Mutations in a minibinder against a yeast carbonic anhydrase

The target was carbonic anhydrase from Saccharomycetaceae.

Target sequence: MISDTPFTLTHDSKLDDLLAANKQWSKSMNNLHPSLFPEFNGKGQQPHTLFIGCSDSRYNETCLGVLPGEVFTWKTVANICNPEDLTLMATLEFAIRCLKVNKVVVCGHTDCGGIKTCLTGQLEPLKDKEGLNCGHLYQYLHDIDELHRSEKEQLASFPTLEEKSKYLSHCNVKRQFAQIMKNDTVKNAIVAQELEVYGLVYNVDSGLLDPVIAN

Starting binder sequence: GVLTYDFDFDFESEEELLDALEDLFEMGLELARELDEDGRRRRVRIRFYYPDENGRRRQVTIEVIN

In silico complex, binder last:
């Protein structure tokens, strides 16, 4: 297949293509890091960091330059961190108490689809049965809609959707970070000097990180 | 440049800090928002001091960067 894109797979890819791509990846990884699979990953994981991010396809924990085995991950639409979400609560416990990570990173990103949906008035259309028919996504994004409404005054000072979106992405990291700080496992680990928590924004057009919460 | 605002809080125990941590962080976020008037970058640095269970003085720092 000849393509003008840098991507490995396409919508037309089938199971055999996925498996072939995986074999090439494993071979490349063994060439670059011959001990990774047999001497480290094969003997168990020891991550140092929990990465909490958005499900957006343009980034993941590898933006930290890490290899398999270094980072425990949890990704959701718009990196929403509901403090009552059992999967979030269980992930925090596993990462902090069982695996003993000493860093939690809440990493948002620029050009976030969930944020732009709210900024452009496209939230209500999501539930339209004759349109996208996305009732659960509609309900889920209300967290971002609340943020959007609370920032209306400041958002007026930005002239473009791009600038509004970037500003709100930074606000969203602070909001979701605040939700993480409600978790008892997180709070206890911070007070015990066993954990640091950071907030970051990934710039999709450069691959670079902006700090929002530091220590 | 970056303007840094420092806030220091002393606690008598880890338990006292734990009880207050969430609320103080929320306050820090609000302060960072209020101090951001002219589009200049702001750093609100919150330092918490407390004794550990052995009486040793410890420090936690959280910085909010706009």
């Amino acid at each position: 297949m000849i393509s003008d894109t840098p991507f490995t797979l396409t919508h037309d890819s089938k199971l055999d293509d996925l498996l072939a791509a995986n074999k090439q990846w494993s071979k490349s990884m063994n060439n670059l890091h011959p001990s990774l699979f047999p001497e480290f990953n094969g003997k168990g994981q020891q991550p140092h960091t929990l990465f909490i991010g958005c499900s957006d396809s343009r980034y993941n924990e590898t933006c930290l330059g890490v290899l398999p085995g270094e980072v425990f991950t949890w990704k959701t639409v718009a990196n929403i961190c509901n403090p009552e979400d059992l999967t979030l609560m269980a992930t925090l416990e596993f990462a902090i108490r069982c695996l003993k990570v000493n860093k939690v990173v809440v990493c948002g990103h620029t050009d976030c689809g969930g944020i732009k949906t709210c900024l452009t008035g496209q939230l209500e259309p999501l539930k339209d049965k004759e349109g996208l028919n996305c009732g659960h996504l509609y309900q889920y994004l209300h967290d971002i809609d609340e943020l959007h409404r609370s920032e209306k005054e400041q958002l007026a000072s930005f002239p473009t959707l791009e600038e509004k979106s970037k500003y709100l992405s930074h606000c969203n990291v602070k909001r979701q970070f605040a939700q993480i700080m409600k978790n008892d496992t997180v709070k206890n680990a911070i007070v015990a000097q066993e954990l640091e928590v950071y907030g970051l924004v990934y710039n999709v057009d450069s691959g670079l990180l902006d700090p929002v919460i530091a220590n | 440049g970056v303007l840094t605002y420092d806030f220091d809080f002393d606690f008598e125990s880890e338990e006292e800090l734990l009880d207050a941590l969430e609320d103080l962080f929320e306050m820090g976020l609000e302060l960072a928002r209020e101090l951001d008037e002219d589009g200049r970058r702001r750093r609100v640095r919150i330092r918490f001091y407390y004794p550990d269970e052995n009486g040793r003085r410890r420090q936690v720092t959280i910085e909010v960067i706009n």

All structures and binding effects here are computed predictions that experiments would have to confirm.

The first mutant changed E to R at position 37, in a binder loop with no steady contact with the target. Predicted binding was reduced, so the starting design remained the parent sequence. The mutant could not be placed on the target with confidence. The mutation reversed a charge, but no direct contact explained its effect.

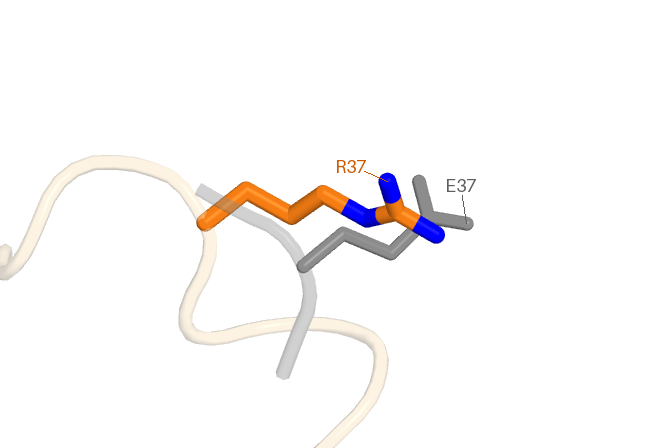
E to R at position 37, with the old side chain gray and the new one orange; target residues, blue in these close-ups, are too distant to appear here. These views use one predicted model apiece and draw its polar contacts as dashes; the discussion ignores those that don't recur across predictions.

In the binder's first helix, L18 lay against the target's K187, N188 and V191. Changing L to W at position 18 was predicted to weaken binding. No reliable bound arrangement emerged, possibly because the large indole ring could not fit where leucine had rested.

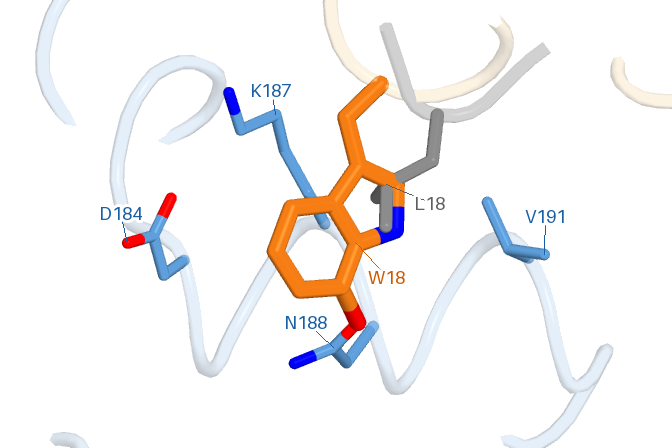
L to W at position 18, with target residues D184, K187, N188 and V191.

The next mutation was I to F at position 62, in the binder's third strand, where isoleucine only grazed the target's M181, I213, A214 and N215. Predicted affinity was much higher, and this mutant became the parent sequence. F62 settled against the target's F177 and M181. The binder's L21 also reached target I190, and its R41 gained a salt bridge to target E151 and contact with Q154, while its E14 left target V191. The longer, flat phenyl side chain probably filled a hydrophobic space that isoleucine had left open.

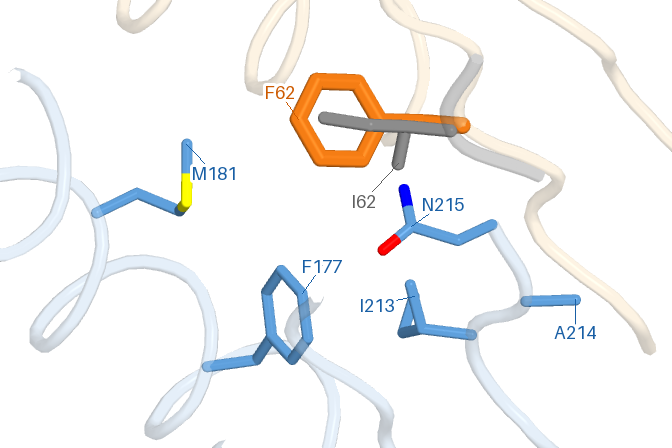
I to F at position 62, with target residues F177, M181, I213, A214 and N215.

Further along that strand, V64 touched the target's K174 and I213. With V to A at position 64, predicted binding was greatly reduced, and the model of the complex became uncertain. Alanine offers less nonpolar surface and favors strands less than valine does, so both the packing and the strand may have suffered.

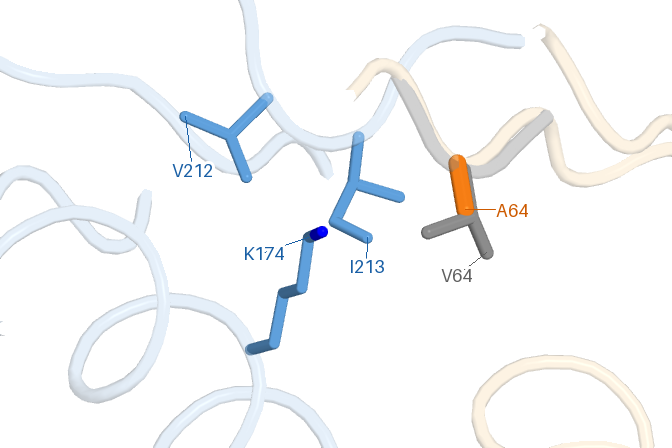
V to A at position 64, with target residues K174, V212 and I213.

The binder's T61 made a backbone hydrogen bond to the target's N215. A mutant carrying T to H at position 61 was a much poorer predicted binder. H61 kept that bond and also leaned on N215. Elsewhere, some contacts formed, but the binder's L21 lost target I190, F25 lost target I213, and R41 lost its salt bridge to target E151. Replacing a small, strand-favoring residue with a ring may have shifted how the whole binder sat.

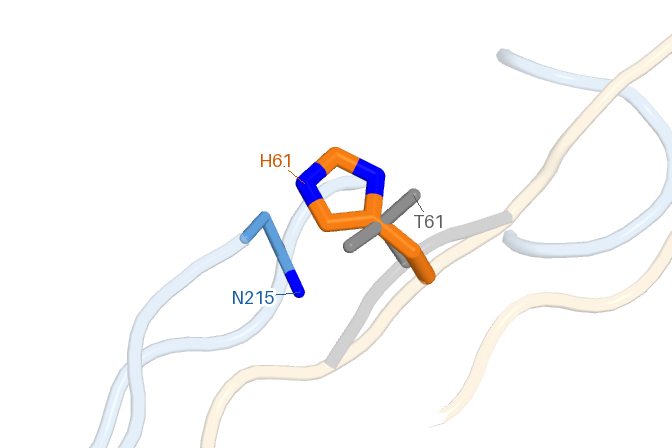
T to H at position 61, with target residue N215.

Next came R to N at position 58, near the start of the third strand, where arginine rested on the target's Q193. Predicted affinity was lower. N58 still touched Q193, and the binder's L29 and F62 gained contact with target I213, but its R41 lost the target's E151, Q154 and Y167. The shorter, neutral side chain may have supported this edge of the interface less well, although the local contacts did not show why.

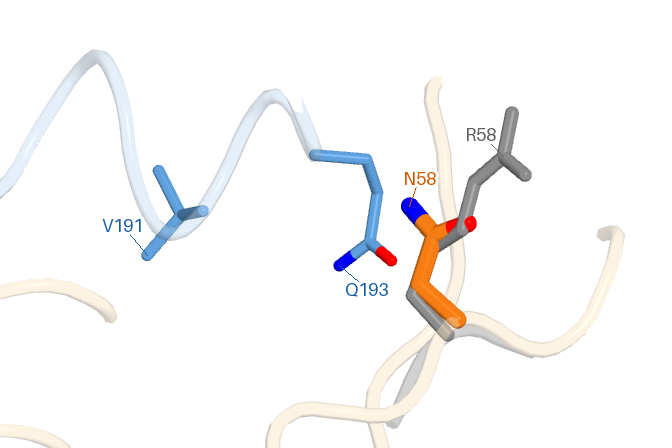
R to N at position 58, with target residues V191 and Q193.

The backbone of the binder's E63 was hydrogen bonded to that of the target's A214, pairing a strand from each protein. The change of E to A at position 63 was predicted to weaken binding. The backbone bond survived, and the binder's N66 added one to target V212, but V64 lost contact with target K174. Even where the backbone does the bonding, the side chain can matter, perhaps here by influencing the strand's shape.

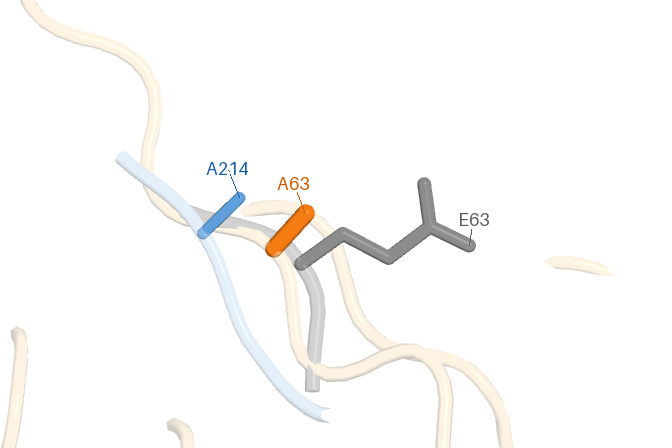
E to A at position 63, with target residue A214.

Back in the first helix, L21 sat against the target's M181, K187 and I190. Changing L to F at position 21 reduced predicted binding. F21 kept M181 and I190, left K187, and reached the target's V191 and N215. Further away, the binder's L29 lost target K174, and its R41 lost target E151 and Q154. The ring may have found its new neighbors at the cost of displacing the helix.

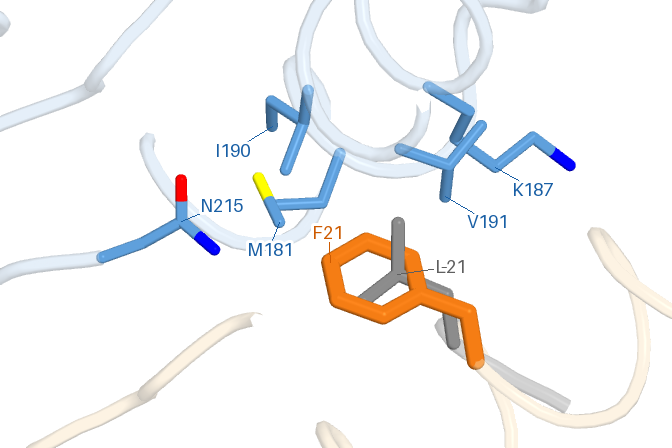
L to F at position 21, with target residues M181, K187, I190, V191 and N215.

One helical turn on, F25 covered a hydrophobic patch formed by the target's F177, A178, M181 and I213. The mutant with F to W at position 25 had a far lower predicted affinity. W25 touched only F177 and M181, and the binder's R41 came away from the target's E151, Q154 and Y167. With F62 already on this patch, tryptophan was probably too bulky to let the binder seat closely.

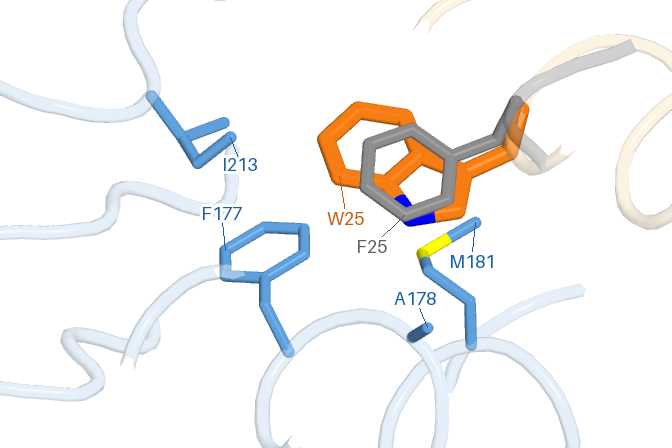
F to W at position 25, with target residues F177, A178, M181 and I213.

Another mutant changed F to R at position 25, replacing the same ring on that patch. It was a much poorer predicted binder, and its position on the target was not reliably defined. Burying a long, charged side chain among nonpolar groups is costly, and the target's nearby K182 may have added repulsion.

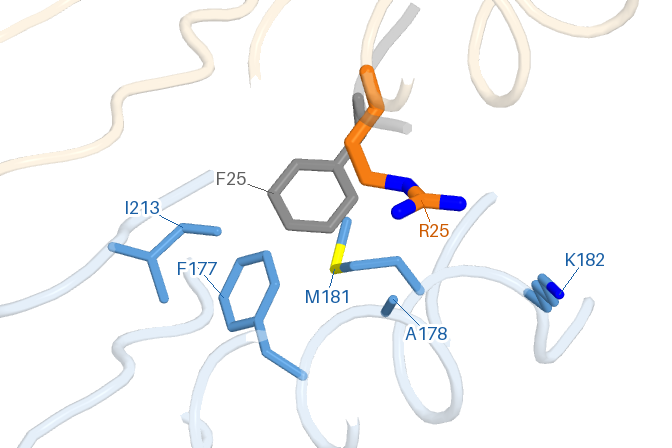
F to R at position 25, with target residues F177, A178, M181, K182 and I213.

The ring was next exchanged for a branched aliphatic group, with F to I at position 25. Predicted binding was essentially unchanged, and the parent sequence kept F25. I25 touched the target's F177 and M181, while the binder's L29 and F62 took over contact with target I213. However, its L21 lost target M181, and its polar links from R41 to target E151 and from N66 to target K174 broke. Gains and losses seemed to cancel, suggesting that this position did not require an aromatic ring.

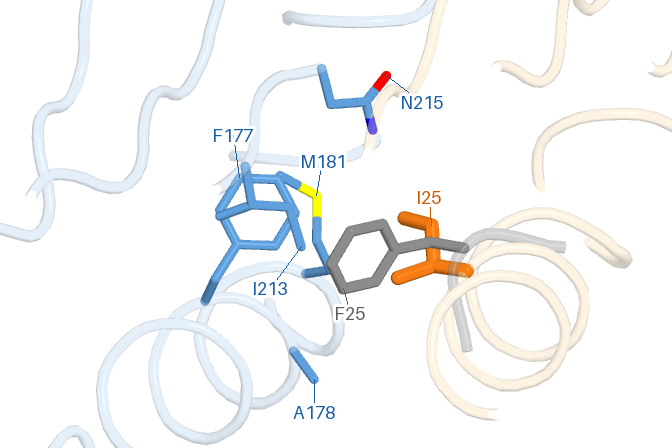
F to I at position 25, with target residues F177, A178, M181, I213 and N215.

A smaller branched residue followed, with F to V at position 25, again in place of the ring on the hydrophobic patch. This was predicted to strengthen binding, and the mutant, carrying both V25 and F62, became the parent sequence. V25 touched the target's F177 and M181, the binder's L29 picked up target A178, and no contacts were lost elsewhere. Tryptophan and isoleucine had touched the same target residues as valine, so size was the likelier explanation. Valine may have covered the patch without crowding its neighbors.

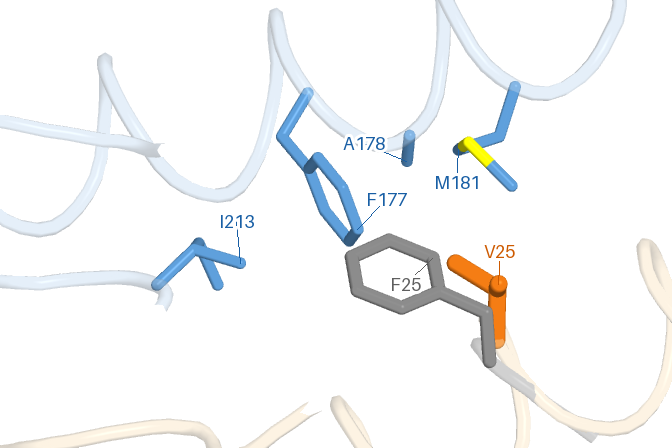
F to V at position 25, with target residues F177, A178, M181 and I213.

In the same helix, E22 lay against the target's K182 and formed a salt bridge with its K187. Predicted affinity was lower after a change of E to F at position 22. F22 touched the target's M181 and K182, but the salt bridge was gone and the binder's L29 lost target A178. Between these lysines, a negative charge was apparently worth more than extra hydrophobic surface.

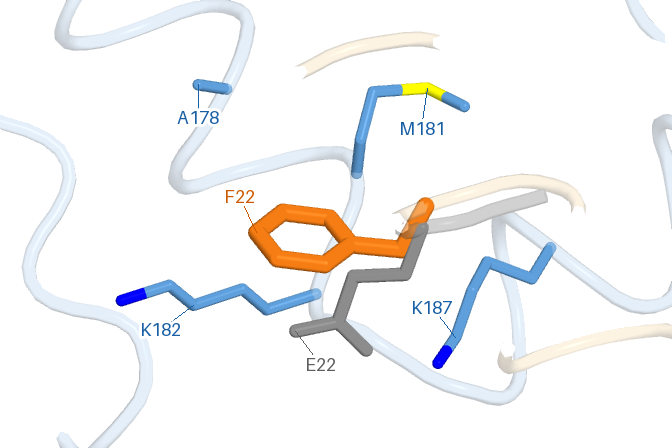
E to F at position 22, with target residues A178, M181, K182 and K187.

The next mutant had L to V at position 18, where leucine spanned the target's K187, N188 and V191. Predicted binding was reduced. V18 retained N188 and V191 but no longer reached K187. Despite some new contacts elsewhere, the binder's L21 lost target I190, R41 lost target Q154, and R58 lost a hydrogen bond to the backbone of target V191. Since both tryptophan and valine had fared worse, leucine's intermediate size and preference for helices probably suited this site.

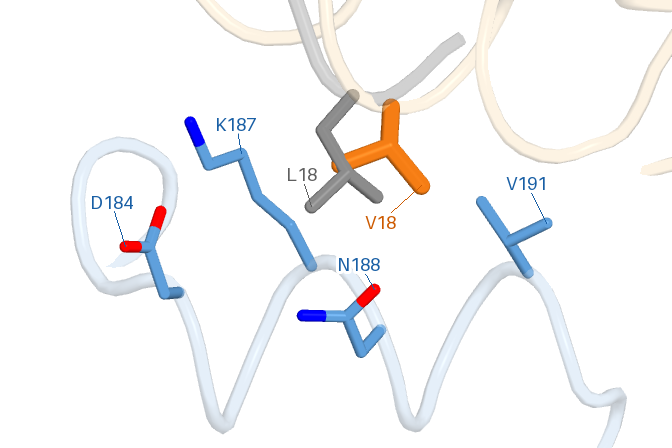
L to V at position 18, with target residues D184, K187, N188 and V191.

In the third strand, V to I at position 64 enlarged the side chain lying against the target's K174 and I213. Predicted affinity was about the same, and the parent sequence retained valine. I64 kept both neighbors, and with the earlier alanine result this suggested a need for a branched, strand-favoring residue. The binder's R41 lost the target's E151, Q154 and Y167, which cautioned against attributing other outcomes to those contacts alone.

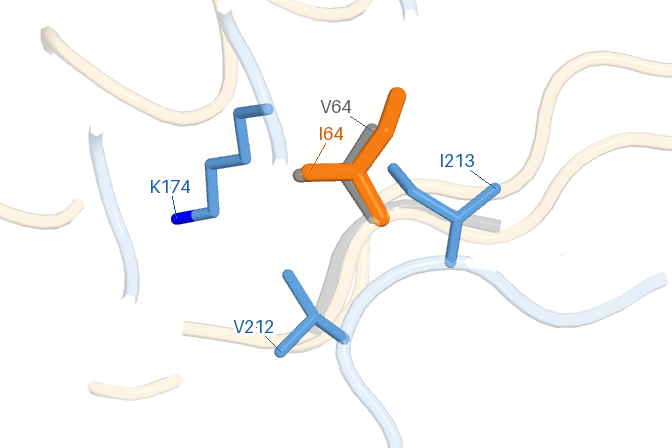
V to I at position 64, with target residues K174, V212 and I213.

In the binder's second strand, Y50 rested on the target's V191 and hydrogen bonded to both the V191 backbone and Q193. Changing Y to H at position 50 was predicted to weaken binding greatly. No dependable model of the complex resulted. Histidine can also form hydrogen bonds, but it is shorter and more polar, and probably could not match tyrosine's reach or its cover of V191.

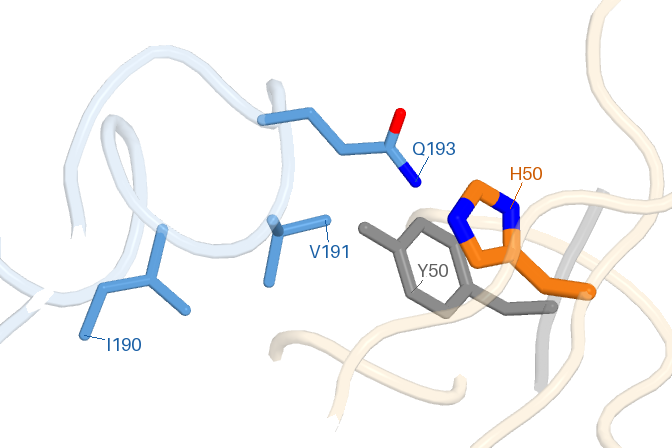
Y to H at position 50, with target residues I190, V191 and Q193.

The best design overall carried I to F at position 62 and F to V at position 25. It was a much better predicted binder than the starting design, and its interface was modelled with confidence.

Final binder sequence: GVLTYDFDFDFESEEELLDALEDLVEMGLELARELDEDGRRRRVRIRFYYPDENGRRRQVTFEVIN

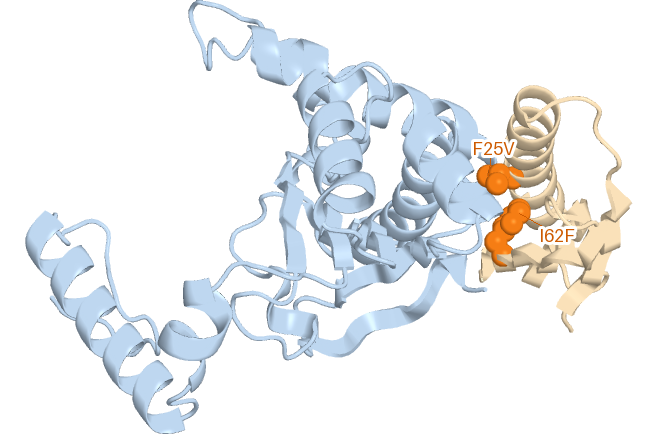
The final complex, with the target pale blue, the binder pale orange, and the side chains that differ from the start as orange spheres.

For this target, the predictions favored well-fitted hydrophobic cover of the patch around its F177 and M181: phenylalanine at binder position 62, a small valine at 25, and leucine at 21. Leucine was also preferred at position 18, against the target's K187, N188 and V191. Around this core, they favored glutamate at 22 for a salt bridge to target K187, and tyrosine at 50 to cover target V191 while making hydrogen bonds. The binder's third strand paired with the target's V212 and A214, and did best with valine or isoleucine at 64 and with R58, T61 and E63 retained. The binder's R33 and R41 formed salt bridges to target E151, but neither was mutated, so their worth remained uncertain.

The predictions disfavored larger rings at binder positions 18, 21 and 25, arginine at 25 or 37, histidine at 50 or 61, removal of the charge at 22, and smaller side chains at 18, 58, 63 or 64.